# A nanobody against a Bacillota DUF1798 domain-containing protein

The starting design was a nanobody (VHH) set against a mostly helical face of its target, a DUF1798 domain-containing protein from Bacillota. All structures and binding effects here were computed rather than measured, and may be mistaken.

Target sequence: MDLQDITKTLKHHLILLKNKYEMNEPPASMRDKSFFQQVKEETTPIYDLLEEWEALGLQTVKERKVNVHPHQITSTKENMELLLMHSYYVDVKRKRYMELYNSITYIFDQLIEELQ

Starting nanobody: QVQLVESGGGLVQPGGSLRLSCAASGFTDPDVKVIWMGWFRQAPGQGLEAVAAIFVLGGITYYADSVKGRFTISRDNSKNTLYLQMNSLRAEDTAVYYCAAWVYIRGRSSGSEDYWGQGTLVTVSS

In silico complex, binder last:
């Protein structure tokens, strides 16, 4: 899977995560082991994609094929990892959530457009 | 290999304080990422209870309602050590305390693993 395809896949996940944030409430009890297990099972594949995305993204930037700084790749991965947990635990206000969401979307859209 | 070792348990008076430490080794591998670390406890005849946890990347902390305002979780990234500062201790805090970590390992088909320490006993004696 090339960088554009992985970025589109991650953007699809980003939209699903936003829907999850908007539909969820904070867990009623933090003792719920089945919820912790669900989060681990559902997010592990996204961590896998993010590791691959970062590796290809940094290489693509090094080859000067896109107008994106390496720090934008690494910070976007970190923002996506933050947003992952916030989507399940609903532990930040919408303003902060949307700041992360919009920051991630901006970089994903730039990559998808430039790699056409 | 990842290992967690707890220390700092013991006998303490009600109203006293203890600081638990969890030394983590094996986290120097660049393919190993700690997602969450936390403290769990088990009192005699009771199930395992989550006490406090920290989301390592975000620094966000969680506390059980029973310990809010009395316990503080923290992490020293330079030493790979998790701490639990326990103040205003009560008899109901008596338990074996376990350190746990959820870890992601790059390059595995299923990268998530849980690691647990062997526990440290905290006794709050009236």
């Amino acid at each position: 899977m090339d960088l554009q395809d992985i970025t589109k896949t991650l953007k699809h996940h980003l939209i699903l995560l936003k829907n999850k944030y908007e539909m969820n409430e904070p867990p009623a009890s933090m003792r719920d082991k089945s919820f912790f297990q669900q989060v681990k099972e559902e997010t592990t594949p996204i961590y896998d994609l993010l590791e691959e995305w970062e590796a290809l993204g940094l290489q693509t930037v090094k080859e000067r094929k896109v107008n994106v700084h390496p720090h934008q790749i690494t910070s976007t991965k970190e923002n996506m990892e933050l947003l992952l947990m916030h989507s399940y635990y609903v532990d930040v206000k919408r303003k902060r959530y949307m700041e992360l969401y919009n920051s991630i979307t901006y970089i994903f859209d730039q990559l998808i457009e430039e790699l056409q | 290999q990842v290992q967690l070792v707890e220390s700092g348990g013991g006998l303490v008076q009600p109203g006293g304080s203890l600081r638990l430490s969890c030394a983590a080794s094996g986290f120097t591998d660049p393919d190993v990422k700690v997602i969450w670390m936390g403290w769990f406890r088990q009192a005699p005849g009771q199930g395992l209870e989550a006490v406090a946890a920290i989301f390592v990347l975000g620094g966000i902390t969680y506390y059980a309602d029973s310990v809010k305002g009395r316990f503080t979780i923290s992490r020293d990234n330079s030493k790979n050590t998790l701490y639990l500062q326990m103040n205003s201790l009560r008899a109901e805090d008596t338990a074996v305390y376990y350190c746990a970590a959820w870890v992601y390992i790059r390059g595995r088909s299923s990268g998530s693993e849980d690691y647990w320490g062997q526990g440290t006993l905290v006794t709050v004696s009236s």

Numbering runs sequentially along each chain and follows no antibody scheme. Residues belong to the binder unless marked as the target's.

In CDR1, Lys33 formed salt bridges with target Glu51 and Glu81, and Ile35 rested on target Tyr47. In CDR2, Phe55, Leu57 and Ile60 covered the target helix bearing Glu81, Leu82, Met85 and His86, while Tyr62 met target Met30. CDR3 laid Trp102, Tyr104, Ser112 and Asp114 along the target stretch from Lys40 to Glu51. Framework residues reached target Arg31 and Lys33.

Each variant was ranked against its parent, the best design at that point.

## CDR3 near target Asp48 and Glu51

The Tyr104 to Lys change seemed to do little to predicted binding, and the parent stayed. The tyrosine had lain against target Tyr47, Asp48 and Glu51, with a hydrogen bond to Asp48. Lysine still touched the first two and formed salt bridges with both acids. Those gains may have been offset, as Lys33 lost its bridge to target Glu51 and Trp102 left target Met85.

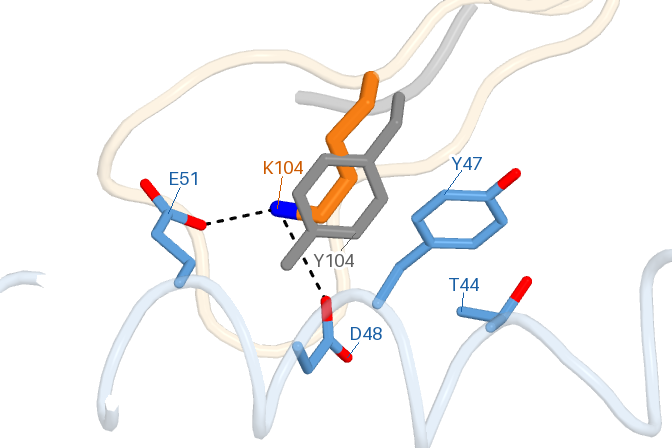
Tyr104 to Lys, with the old side chain in gray, the new one in orange, and target Thr44, Tyr47, Asp48 and Glu51 in blue. Here and below, any dashes link polar atoms that lie close in one sampled model; the description keeps to bonds found in a majority of the models.

For Tyr104 to Ile, modelled binding held about level, and the change was not kept. Of the tyrosine's partners, isoleucine retained only target Tyr47, while Ala50 and Ala53 gained contact with target Phe36. The hydrogen bond from position 104 therefore appeared dispensable.

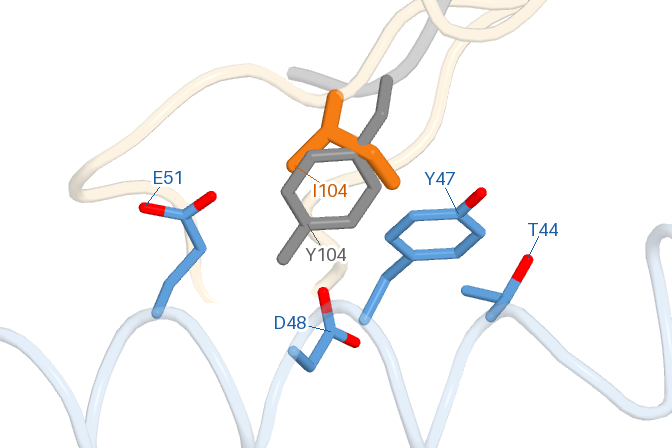
Tyr104 to Ile beside target Thr44, Tyr47, Asp48 and Glu51.

The Arg106 to Ile substitution was roughly neutral for predicted affinity and was set aside. Arginine had only grazed target Glu51, whereas isoleucine settled against it, and Trp116 met target Lys33. A nonpolar group beside an acid may simply have had little to offer.

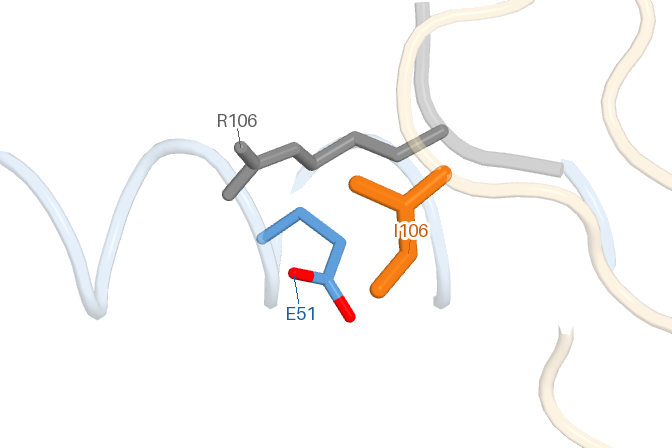
Arg106 to Ile beside target Glu51.

Changing Arg108 to Ile and Ser109 to Arg together seemed to help predicted binding, and this variant became the parent. Position 108 had no stable target contact before or after, and position 109 lost its faint touch on target Asp48. Elsewhere, Ala50 gained packing against target Phe36, Ser112 against target Lys40, and Trp116 against target Lys33. The effect may have come from a shift in how the binder sat, and neither change can be credited alone.

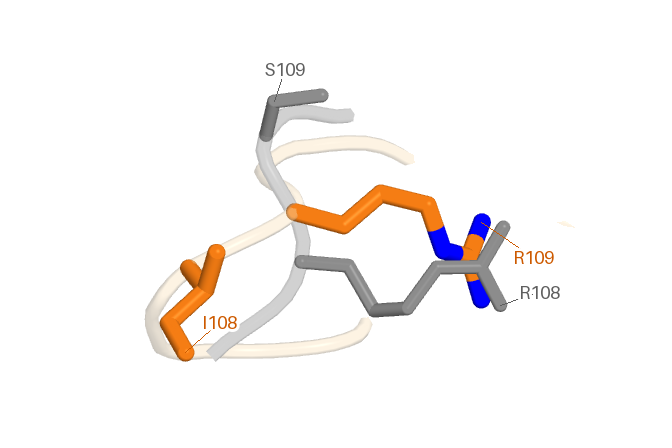
Arg108 to Ile and Ser109 to Arg, with the old binder laid onto the new pose and no target residue near enough to draw.

## CDR2 and the target surface from Glu78 to Asp91

With Leu57 to Asp, computed binding worsened, so leucine stayed. It had fitted against target Glu78, Glu81 and Leu82. Aspartate gave up that packing and put a negative charge near target Glu81, probably adding repulsion to the loss of hydrophobic contact.

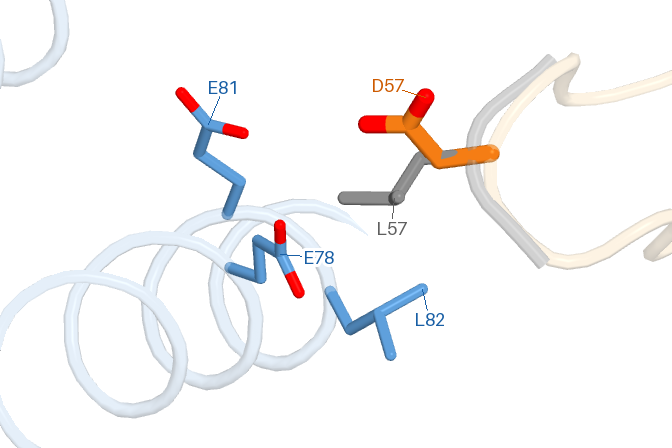
Leu57 to Asp beside target Glu78, Glu81 and Leu82.

The Tyr62 to Ile substitution enhanced predicted affinity and was carried forward. In the parent, the tyrosine leaned on target Tyr89. Isoleucine did the same, and nearby Ile60 gained contact with target Asp91. The smaller hydrophobic side chain may have let this part of CDR2 sit more snugly.

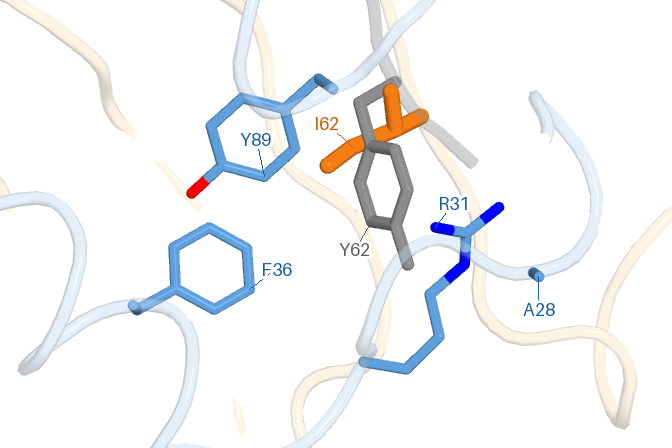
Tyr62 to Ile with target Ala28, Arg31, Phe36 and Tyr89.

## The loops around target Thr44, Tyr47 and Met85

The Ser112 to Thr change seemed to hurt modelled binding and was dropped. Both residues touched target Thr44 and hydrogen-bonded to it, so the local contacts did not explain the result. Elsewhere, framework Phe40 lost contact with target Lys33.

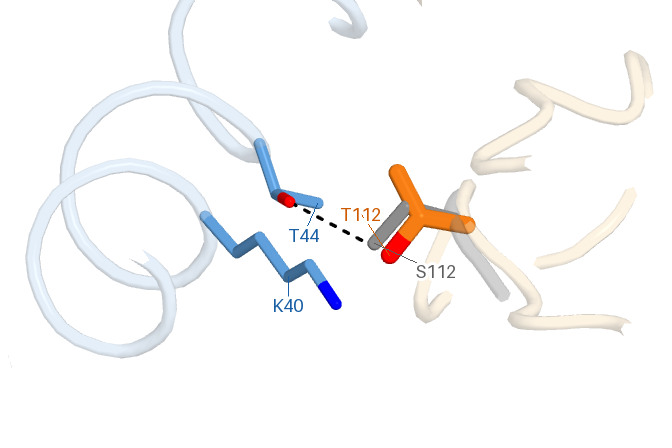
Ser112 to Thr beside target Lys40 and Thr44.

When Phe55 to Trp was paired with Gly111 to Arg, predicted binding worsened sharply, and the parent stood. Phenylalanine had contacted target Met85 and Tyr89; the larger ring kept Met85 but traded Tyr89 for target Leu82 and His86. Glycine had skimmed target Thr44 and Asp48, while arginine found no lasting partner. Phe40 also left target Lys33. Either the bulkier ring or the loss of glycine's flexibility could have been responsible.

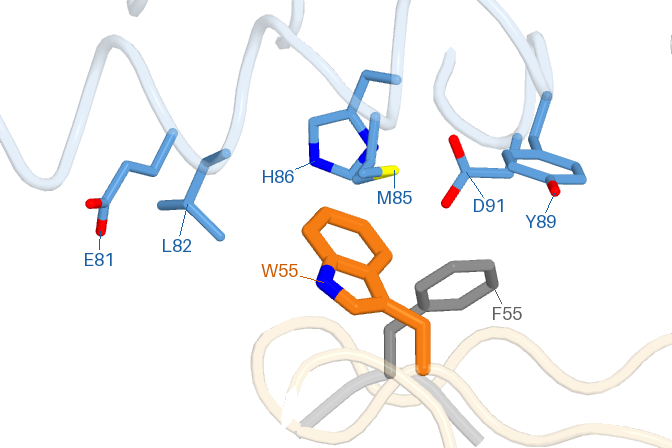
Phe55 to Trp with target Glu81, Leu82, Met85, His86, Tyr89 and Asp91.

The Ile35 to Met substitution greatly reduced predicted affinity and was discarded. Methionine still reached target Tyr47, but Lys33 lost its salt bridge to target Glu51, and Phe55 exchanged target Tyr89 for Leu82. The compact, branched isoleucine may have helped seat the surrounding loops in a way that a longer, flexible chain could not.

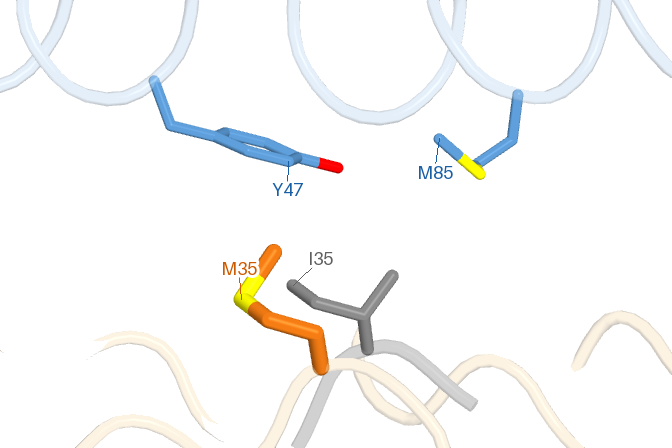
Ile35 to Met beside target Tyr47 and Met85.

The Ser110 to Gly change appeared to help computed binding and entered the parent. Serine had hardly reached target Asp48, whereas glycine hydrogen-bonded to it through the backbone. Glycine allows backbone angles that other residues disfavor, which plausibly let the loop turn toward the acid.

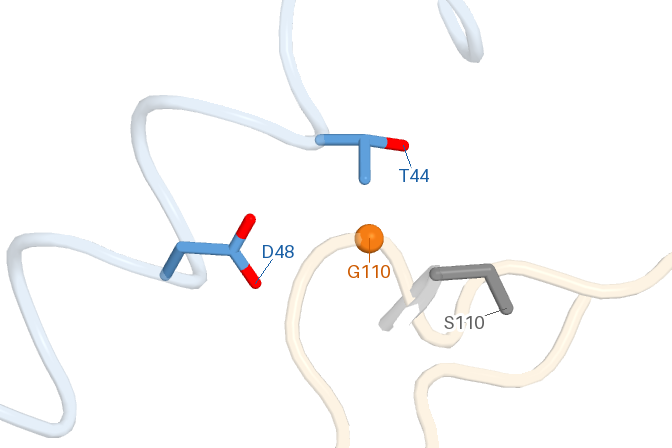
Ser110 to Gly beside target Thr44 and Asp48.

## Contacts near target Lys40, Glu81 and Asp91

For Leu57 to Ile combined with Asp114 to Glu, modelled binding worsened, and neither change was kept. Isoleucine preserved the leucine's contacts with target Glu81 and Leu82 and added target Glu78. Glutamate lay against target Lys40 but lacked the aspartate's salt bridge to it. That loss was a plausible cause, although the variant did not separate the two changes.

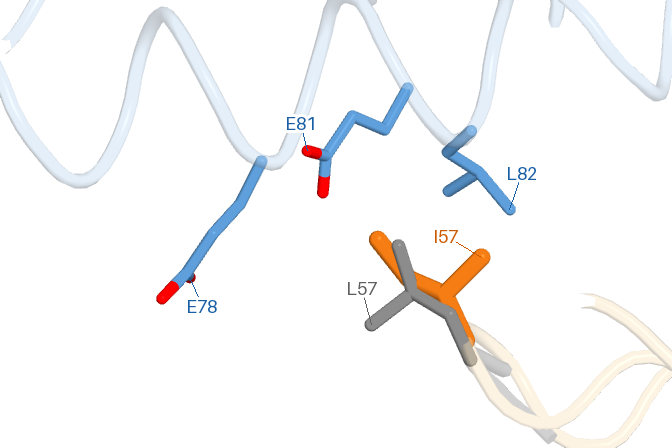
Leu57 to Ile beside target Glu78, Glu81 and Leu82.

The Leu57 to Ile and Gly111 to Tyr substitutions together cut predicted affinity severely, leaving the parent in place. Here isoleucine held target Leu82 but lost target Glu81. Tyrosine only brushed target Thr44, much as glycine had brushed target Asp48. Ile60 also parted from target Asp91, and Arg106 from target Glu51. Both variants with a large residue at 111 fared badly, suggesting a preference for glycine, but each carried a second change.

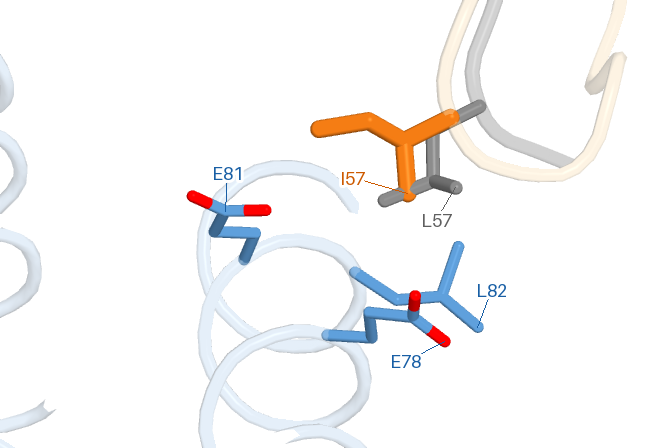
Leu57 to Ile with target Glu78, Glu81 and Leu82.

The Asp114 to Tyr change seemed to hurt predicted binding and was not adopted. Tyrosine packed against target Lys40 and hydrogen-bonded to the backbone of target Phe36, while Trp102 picked up target Val39. These additions apparently did not repay the lost salt bridge to target Lys40, in keeping with the glutamate variant.

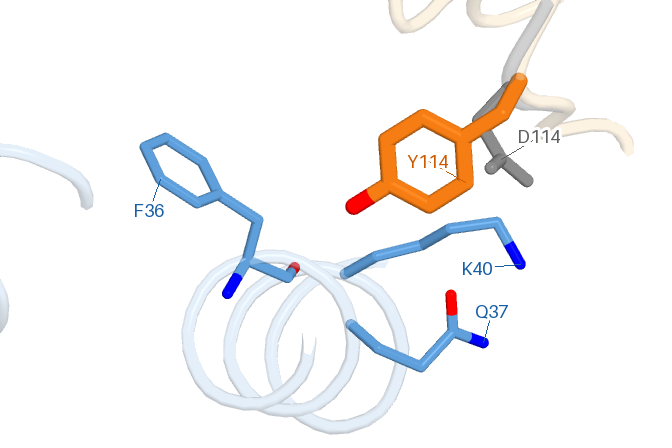
Asp114 to Tyr beside target Phe36, Gln37 and Lys40.

With Leu57 to Phe, computed binding became far worse, and leucine was retained. The ring kept target Leu82 but contacted target Glu78 in place of Glu81. Hydrophobicity alone was evidently not enough. Shape may have mattered, though this modest shift in contacts did not explain so large a drop.

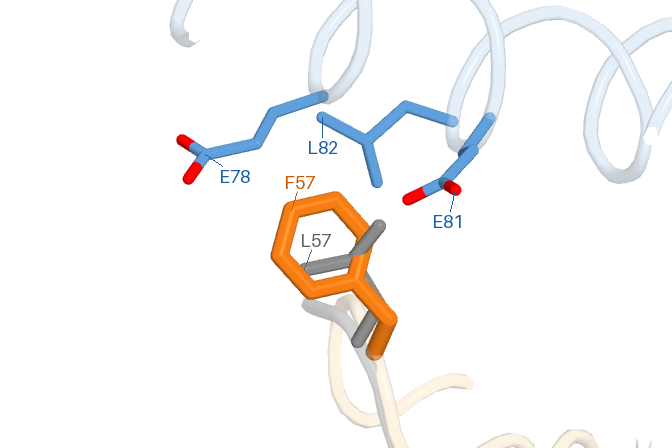
Leu57 to Phe beside target Glu78, Glu81 and Leu82.

The Leu57 to Arg substitution reduced expected affinity and was also dropped. Arginine formed a salt bridge with target Glu78 but abandoned target Glu81 and Leu82. At this position, a charge pair seemed to be worth less than the leucine's close packing.

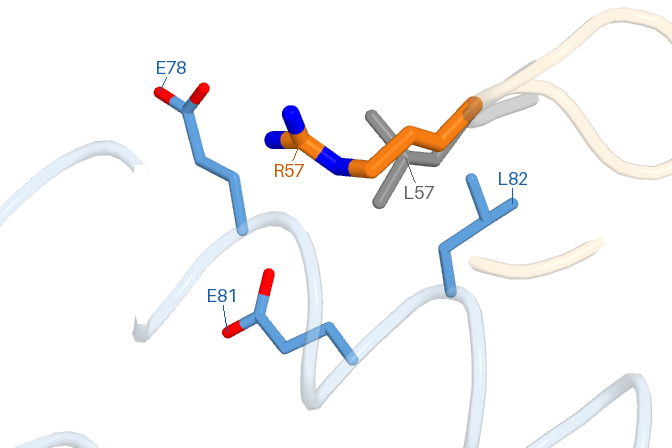
Leu57 to Arg beside target Glu78, Glu81 and Leu82.

Changing Ile35 to Val and Ile60 to Arg together seemed to hurt predicted binding greatly, and the parent remained. The two isoleucines had rested on target Tyr47 and Asp91, respectively. The variant could not be placed reliably on the target, so its contacts were unknown and neither change could be singled out.

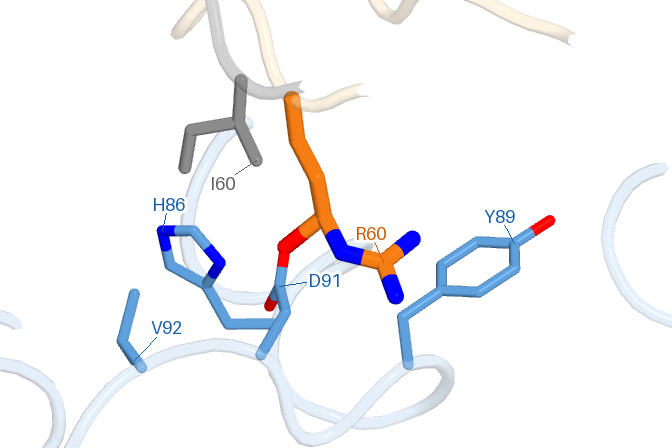
Ile60 to Arg with target His86, Tyr89, Asp91 and Val92.

## The whole interface

The top-ranked design carried Tyr62 to Ile, Arg108 to Ile, Ser109 to Arg and Ser110 to Gly. Its predicted binding was far better than that of the start, and its interface was modelled with confidence.

Final nanobody: QVQLVESGGGLVQPGGSLRLSCAASGFTDPDVKVIWMGWFRQAPGQGLEAVAAIFVLGGITIYADSVKGRFTISRDNSKNTLYLQMNSLRAEDTAVYYCAAWVYIRGIRGGSEDYWGQGTLVTVSS

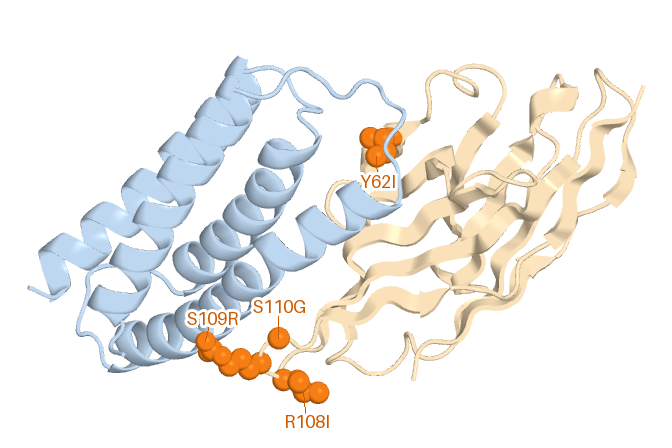
The final complex, with the target in pale blue, the binder in pale orange and the side chains that differ from the start as orange spheres.

The predictions favored closely fitted hydrophobic side chains: Ile35 on target Tyr47, Leu57 on target Glu81 and Leu82, and Ile62 on target Tyr89. Phe55 and Trp102 covered target Met85, while Trp36 and the framework residues Phe40, Leu48, Ala50 and Trp116 gathered around target Lys33 and Phe36, though none of these was changed on its own.

Among polar contacts, the predictions favored a short acid at 114 for target Lys40, serine at 112 for target Thr44, and glycine at 110 for a backbone hydrogen bond to target Asp48. Binder Lys33 kept its salt bridges to target Glu51 and Glu81. Position 104 tolerated lysine or isoleucine, and position 106 tolerated isoleucine.

The predictions argued against charged or aromatic residues at 57, methionine at 35, threonine at 112, and replacements at 114 that gave up the salt bridge. Less certainly, since the evidence came from paired changes, they also argued against added bulk at 55 and 111.